Biochemist: The site on this target, a GntR family transcriptional regulator from Pseudomonadota, mixes greasy side chains with acidic and basic ones. How does a minibinder cover such a surface when charged groups are so costly to take out of water?

The target sequence is: MTTDKRLYNQIARRIIALIDDGKFPPGSRLPGERDLAVQLGVSRVTVREAQIALQAQGRIEVRTGSGAKVLPAAPSNDALPTIEAFELTQARTLIESEAAALAATMINDDELAQLDLLVSKMSDDSENDEALHQDADREFHLTIARASKNAAIIDMIERLWRFRTEIDEIRNAYDSICGISPEMRLSEHRDIALALRARDPDQARAAMRRHFACIVEAMLSTAEQRAIEEARRRTSEARERYLGNGESAPQNA

The starting binder is: SSFAEDALADAEFYEGLAKFMKLVDYYVENYKSLSKEEKAAIQEIMKGYLKYFEAYFERKRAKQ

The predicted pose of the binder on its target:
């Protein structure tokens, strides 16, 4: 029915194999999109998606009118552990803020009451259970998505939550910032609920965007703190090695 | 913008959403087996869809 997304990935792997086998040495050019599509038995769109993927990997350089150039092997991309979390948050910002704007005109009183209940669960001081707070957070966002009354947007937001919960590195990134500023998270969710109660689409969009901006800032602050701690650790280790004591001197090096 | 342009843009948006959702499913299902290069490639495709969606939403807001 729809093109299997594994197809373009499979095609990218086939092109890499041809490059690695020497059929397309560094500095040479790949056949054009049409010719590759014929050769590989797939659509031109699939070839274009595969070429975009290979360019992102640093294996080829795509140029208008010239065909793709095979690049020398590039260093591996050691993206920070949270880079996928930033990009997921970007996607969530775009889709969930528009869902909130749609929900503002259509949300009913039962749904508004549910949001109030979920905010109160997030603020329950009698329980220090992060899993309970995260379940309430998830249901808050999904309640708004359902209130948008747009089946495609609802389905998309549910899939973005799979992305968040099923990939360990991403889940851990979100978990690590939930406890940093709990009062801010509560205030952000409360502002969204207020905008929806006011039935103001622009206010709801803005409140949701602010919520995700705060999440991004928390992630950036966490990344900065980790970099500072690593620099301090390295300095401390160097100080011990070069100024410490002879008893701990390494045998080799 | 014309009514015909709006109808075409809406159809393209929903088609793009469907493709993006399949890409997300694939990425999640295969995350542990994908290489760093493959992950980066899929992320770039996702960025392309997101830029398109953003332009679509900005256009819808401009009509208010």

Structural biologist: We can examine that one binder substitution at a time, comparing each variant with the running best. All the structures and effects on binding are computed, and none is measured.

Biochemist: Is I42A a favourable change for binding?

Structural biologist: It is predicted to be neutral. Position 42, in the binder's second helix, makes no lasting target contact as isoleucine or alanine. The pose shifts, but the starting design remains the running best.

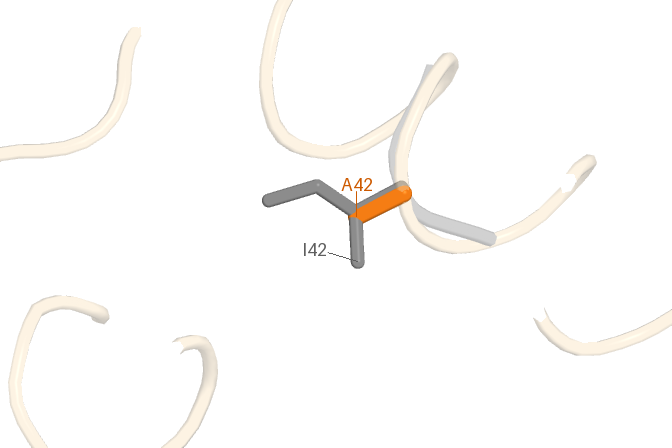
I42A, with the old binder laid onto the new pose, the old side chain gray and the new one orange; target residues, otherwise blue, are too distant to appear. Here and below, any dashes link polar atoms that lie close in one sampled model; the discussion ignores those that don't recur across predictions.

Biochemist: Does L34E make the binder less effective?

Structural biologist: Yes, less effective in the prediction. L34 lies in a binder loop and has no regular partner on the target. The variant cannot be placed with confidence, so contacts don't explain the loss.

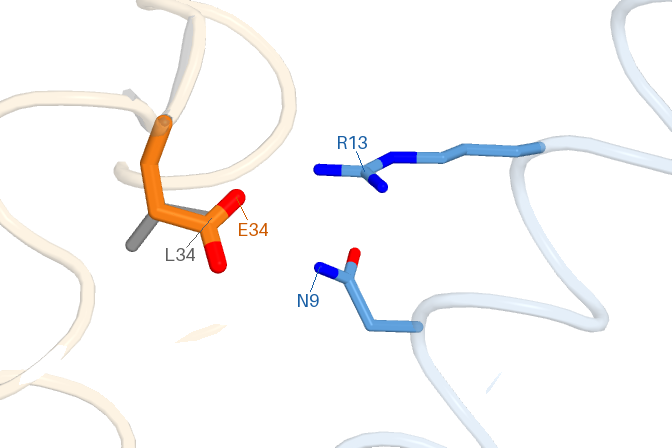
L34E, laid onto the earlier design's pose, with target N9 and R13.

Biochemist: What does Y31F do to affinity?

Structural biologist: It leaves predicted affinity about unchanged. Y31, in the binder's first helix, rests against target I167 and E169. Phenylalanine, lacking the hydroxyl, meets I167 and E84 in a shifted pose, while binder V24 loses target R159. The hydroxyl seems dispensable, but the substitution isn't kept.

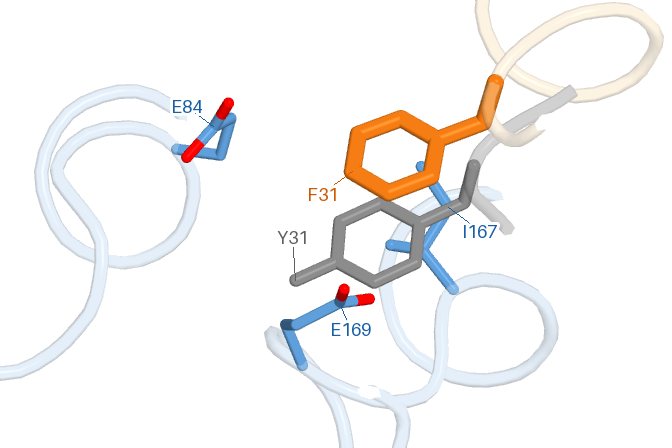
Y31F with target E84, I167 and E169.

Biochemist: Would K47E strengthen the grip?

Structural biologist: No, it weakens the modelled grip. K47, in the binder's second helix, lies against target E87 and forms a salt bridge with it. Glutamate would put two negative charges together, a likely cause, though the variant has no reliable pose to confirm it.

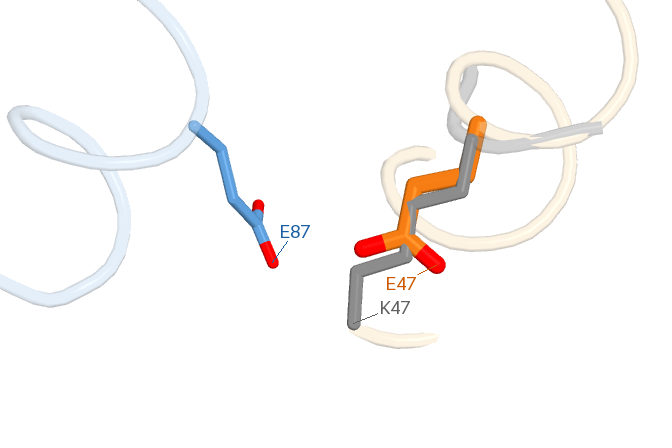
K47E with target E87.

Biochemist: Could you say whether L23H is favourable?

Structural biologist: It is computed to be neither favourable nor harmful. Neither leucine nor histidine at this first-helix position keeps in contact with the target, and the leucine stays.

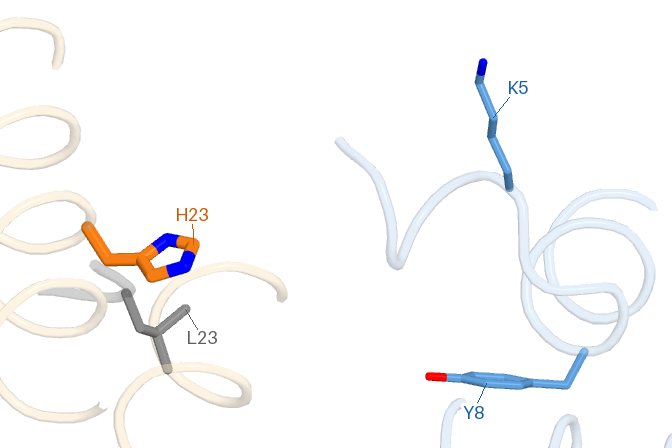
L23H with target K5 and Y8.

Biochemist: Does D25V render the binder less effective?

Structural biologist: Yes, predicted binding is far worse. From the first helix, binder D25 presses against target R159 and forms salt bridges with both R159 and R162. Valine has no charge to offer those arginines, which probably explains the loss, although its pose is uncertain.

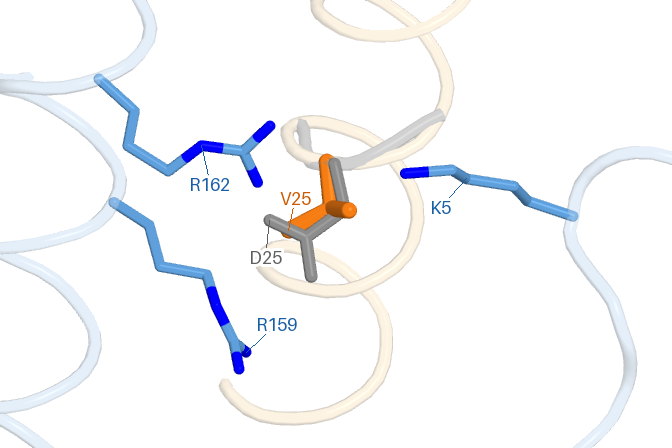
D25V, laid onto the earlier design's pose, with target K5, R159 and R162.

Biochemist: Tell me what Q43R does to affinity.

Structural biologist: It raises predicted affinity greatly. Q43, in the binder's second helix, hydrogen-bonds to target E84. With arginine the pose shifts, and the side chain lies along target E84 and E87, forming salt bridges with both. Its reach and broad, positively charged tip appear to suit this acidic patch better than a neutral amide does. The Q43R variant becomes the running best.

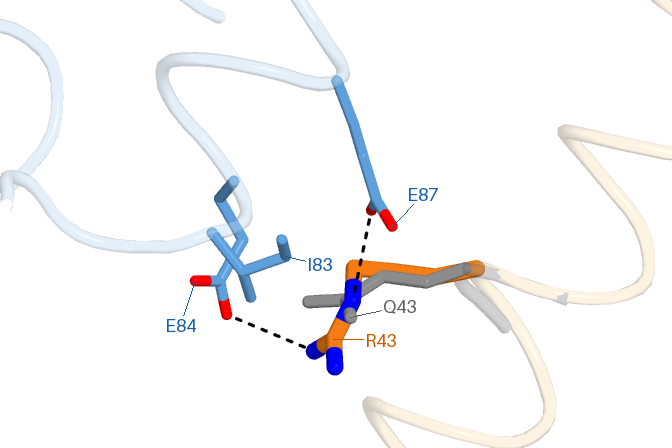
Q43R with target I83, E84 and E87.

Biochemist: On that background, would R61E tighten the grip?

Structural biologist: No, the computed grip is much weaker. Binder R61, late in the second helix, touches target R205 despite their like charges. Glutamate turns that into a salt bridge, but also sits near the target's acidic E98 and D202. I infer that their repulsion outweighs the new pairing, so a charge has to be judged against its whole neighbourhood.

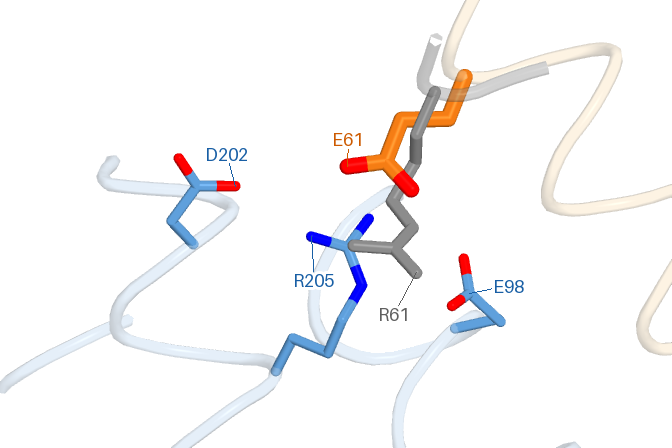
R61E with target E98, D202 and R205.

Biochemist: Is D25A a favourable substitution?

Structural biologist: No, it is predicted to be strongly unfavourable. Alanine cannot reproduce the aspartate's salt bridges to target R159 and R162, and no dependable pose emerges. Since small alanine and branched valine both fare badly, the missing carboxylate is a likelier cause than crowding.

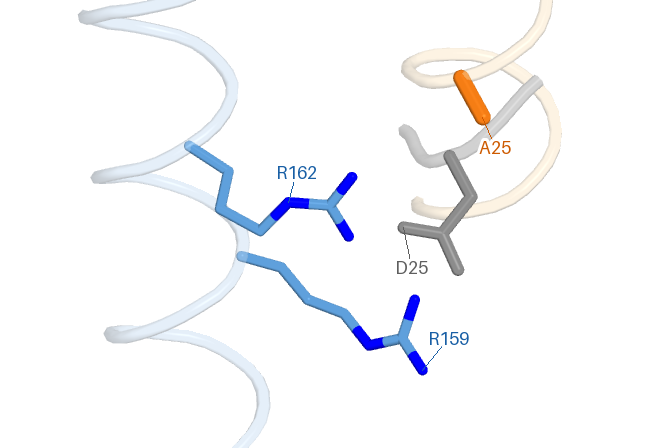
D25A with target R159 and R162.

Biochemist: Does E29D make the binder less effective?

Structural biologist: No, more effective in the prediction. E29, in the binder's first helix, only grazes target R162, whereas aspartate forms a salt bridge with it. Binder V28 also gains contact with that arginine, while binder Y27 stops packing against target E84. The charge is the same, so the shorter side chain probably positions it better. E29D joins Q43R in the running best.

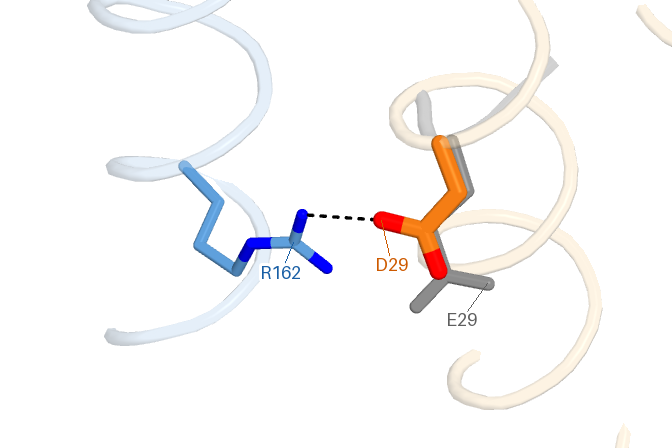
E29D with target R162.

Biochemist: What does L50G do to affinity?

Structural biologist: It lowers predicted affinity sharply. L50, in the binder's second helix, nestles against target A91 and L94, while glycine hardly reaches L94. The pose shifts, binder F53 meets target M156, and binder Y14 loses its hydrogen bond to target N150. Lost hydrophobic packing is a plausible cause, and glycine may also loosen the helix.

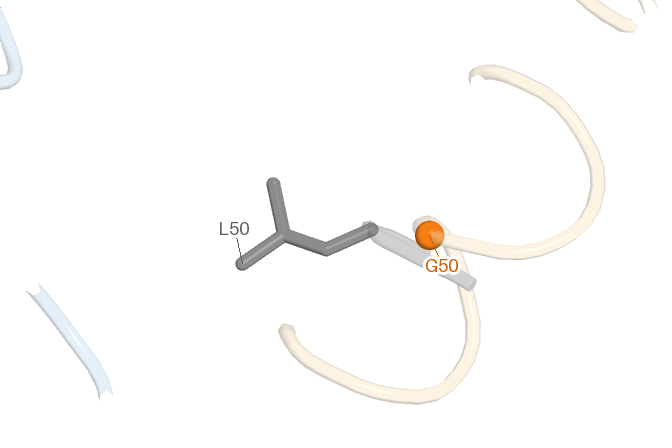
L50G, with the old binder laid onto the new pose and no target residue near enough to draw.

Biochemist: Would D29Q strengthen binding?

Structural biologist: No, modelled binding becomes far weaker. The salt bridge to target R162 disappears, glutamine finds no steady partner, and binder V28 loses that arginine too. With glutamate also behind aspartate, position 29 seems to need both a negative charge and a short side chain.

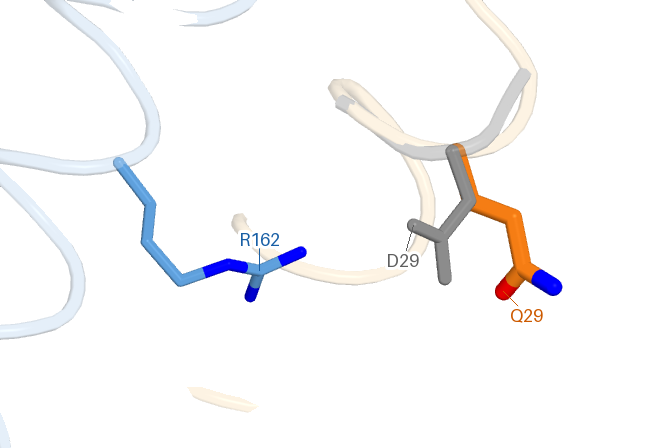
D29Q with target R162.

Biochemist: Is F20G favourable for binding?

Structural biologist: No, the prediction is unfavourable. F20, in the binder's first helix, leans on target M156, which glycine scarcely brushes. Binder F53 picks up target I95 and M156, binder F57 trades target L94 for I153, and binder Y14 loses its hydrogen bond to target N150. The new contacts apparently fail to make up for the losses.

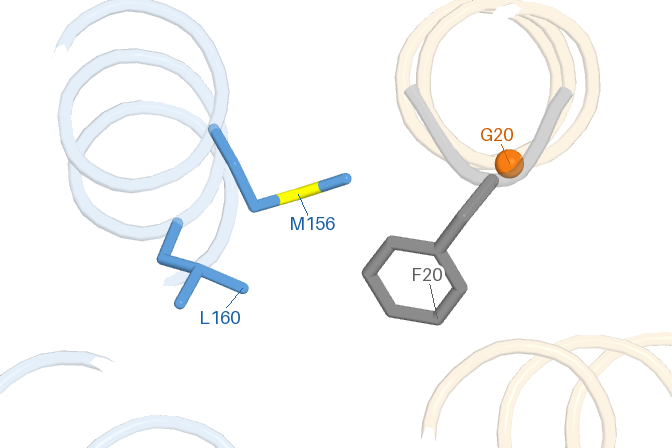
F20G with target M156 and L160.

Biochemist: Does L50P leave the binder less effective?

Structural biologist: Yes, it is expected to be far less effective. Proline gives up leucine's packing against target A91 and only skims L94. Binder F57 also loses target L94, though binder F53 gains target I95. Proline may distort the helix, but like glycine it also leaves this hydrophobic patch poorly covered, so these trials can't separate the two effects.

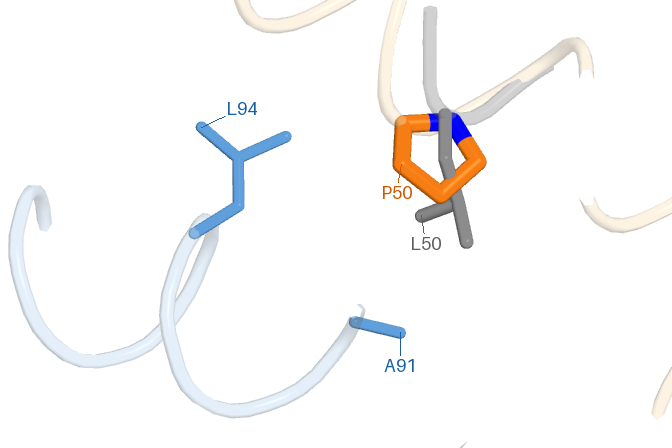
L50P with target A91 and L94.

Biochemist: Tell me how V28I affects affinity.

Structural biologist: Computed affinity stays about level. Either residue at this first-helix position touches target R162, F163 and E166, although with isoleucine binder V24 loses target R159. The extra carbon seems to fit without adding anything, so valine stays.

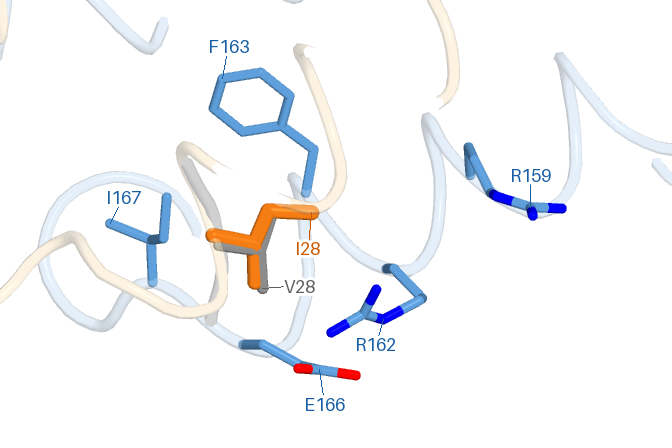
V28I with target R159, R162, F163, E166 and I167.

Biochemist: Would F20M strengthen the grip?

Structural biologist: Yes, it strengthens predicted binding. Methionine lies against target M156 just as phenylalanine does, so the contacts alone don't explain the gain. Perhaps a flexible hydrophobic chain fits more comfortably than a rigid ring while supplying the bulk that glycine lacks. F20M is carried into the running best.

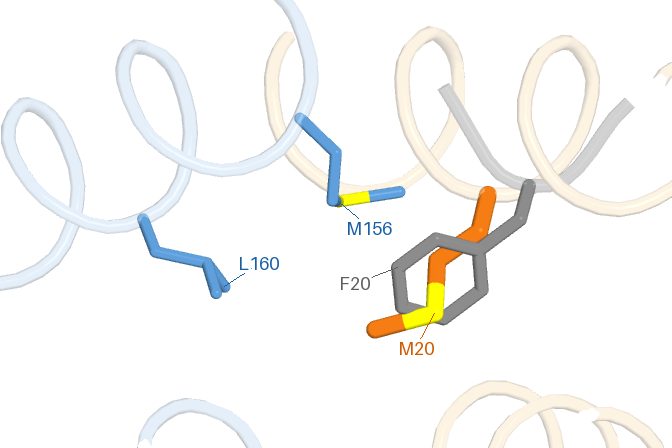
F20M with target M156 and L160.

Biochemist: Is F3D a favourable change?

Structural biologist: It is neutral in the prediction. Position 3, near the start of the binder's first helix, has no persistent target contact with either side chain, which may be why so drastic a change matters so little. The running best keeps its phenylalanine.

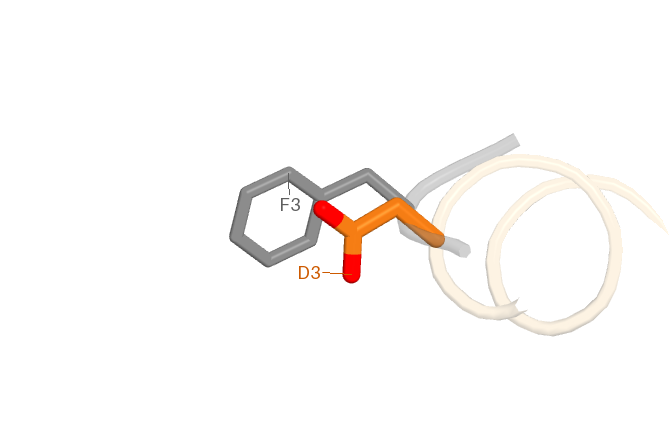
F3D, with the old binder laid onto the new pose and no target residue near enough to draw.

Biochemist: Which design is best overall?

Structural biologist: Q43R+E29D+F20M, which has a confidently modelled interface and is predicted to bind far better than the starting design.

Its sequence is: SSFAEDALADAEFYEGLAKMMKLVDYYVDNYKSLSKEEKAAIREIMKGYLKYFEAYFERKRAKQ

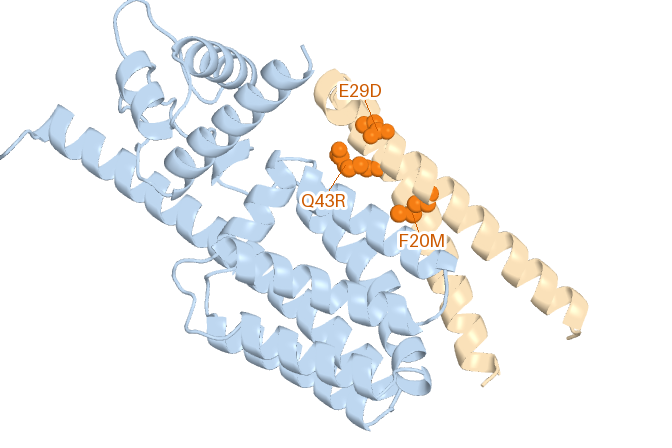
The whole final complex, with the target pale blue, the binder pale orange and the side chains of Q43R+E29D+F20M as orange spheres.

Biochemist: So what does this target want from a binder?

Structural biologist: The predictions favour hydrophobic packing flanked by matched charges. On the binder's first helix, the short acids D25 and D29 engage the target's basic patch of R159 and R162. On its second, the long basic R43 and K47 engage the target's acidic patch of E84 and E87. Binder L50 covers target A91 and L94, and position 20 needs a sizeable hydrophobic side chain against target M156, with methionine the best of those tried.

Binder L17, M21, V24, Y27, M46 and F57 extend the packing over target M156, F163 and L94, and binder Y14 hydrogen-bonds to target N150, though no trial tests these positions. Binder positions 28 and 31 accept conservative substitutions, and 3, 23 and 42 tolerate the ones tried.

The predictions argue against removing the binder's negative charge at 25 or 29, placing glutamate at 34, 47 or 61, cutting 20 or 50 back to glycine, and putting proline at 50.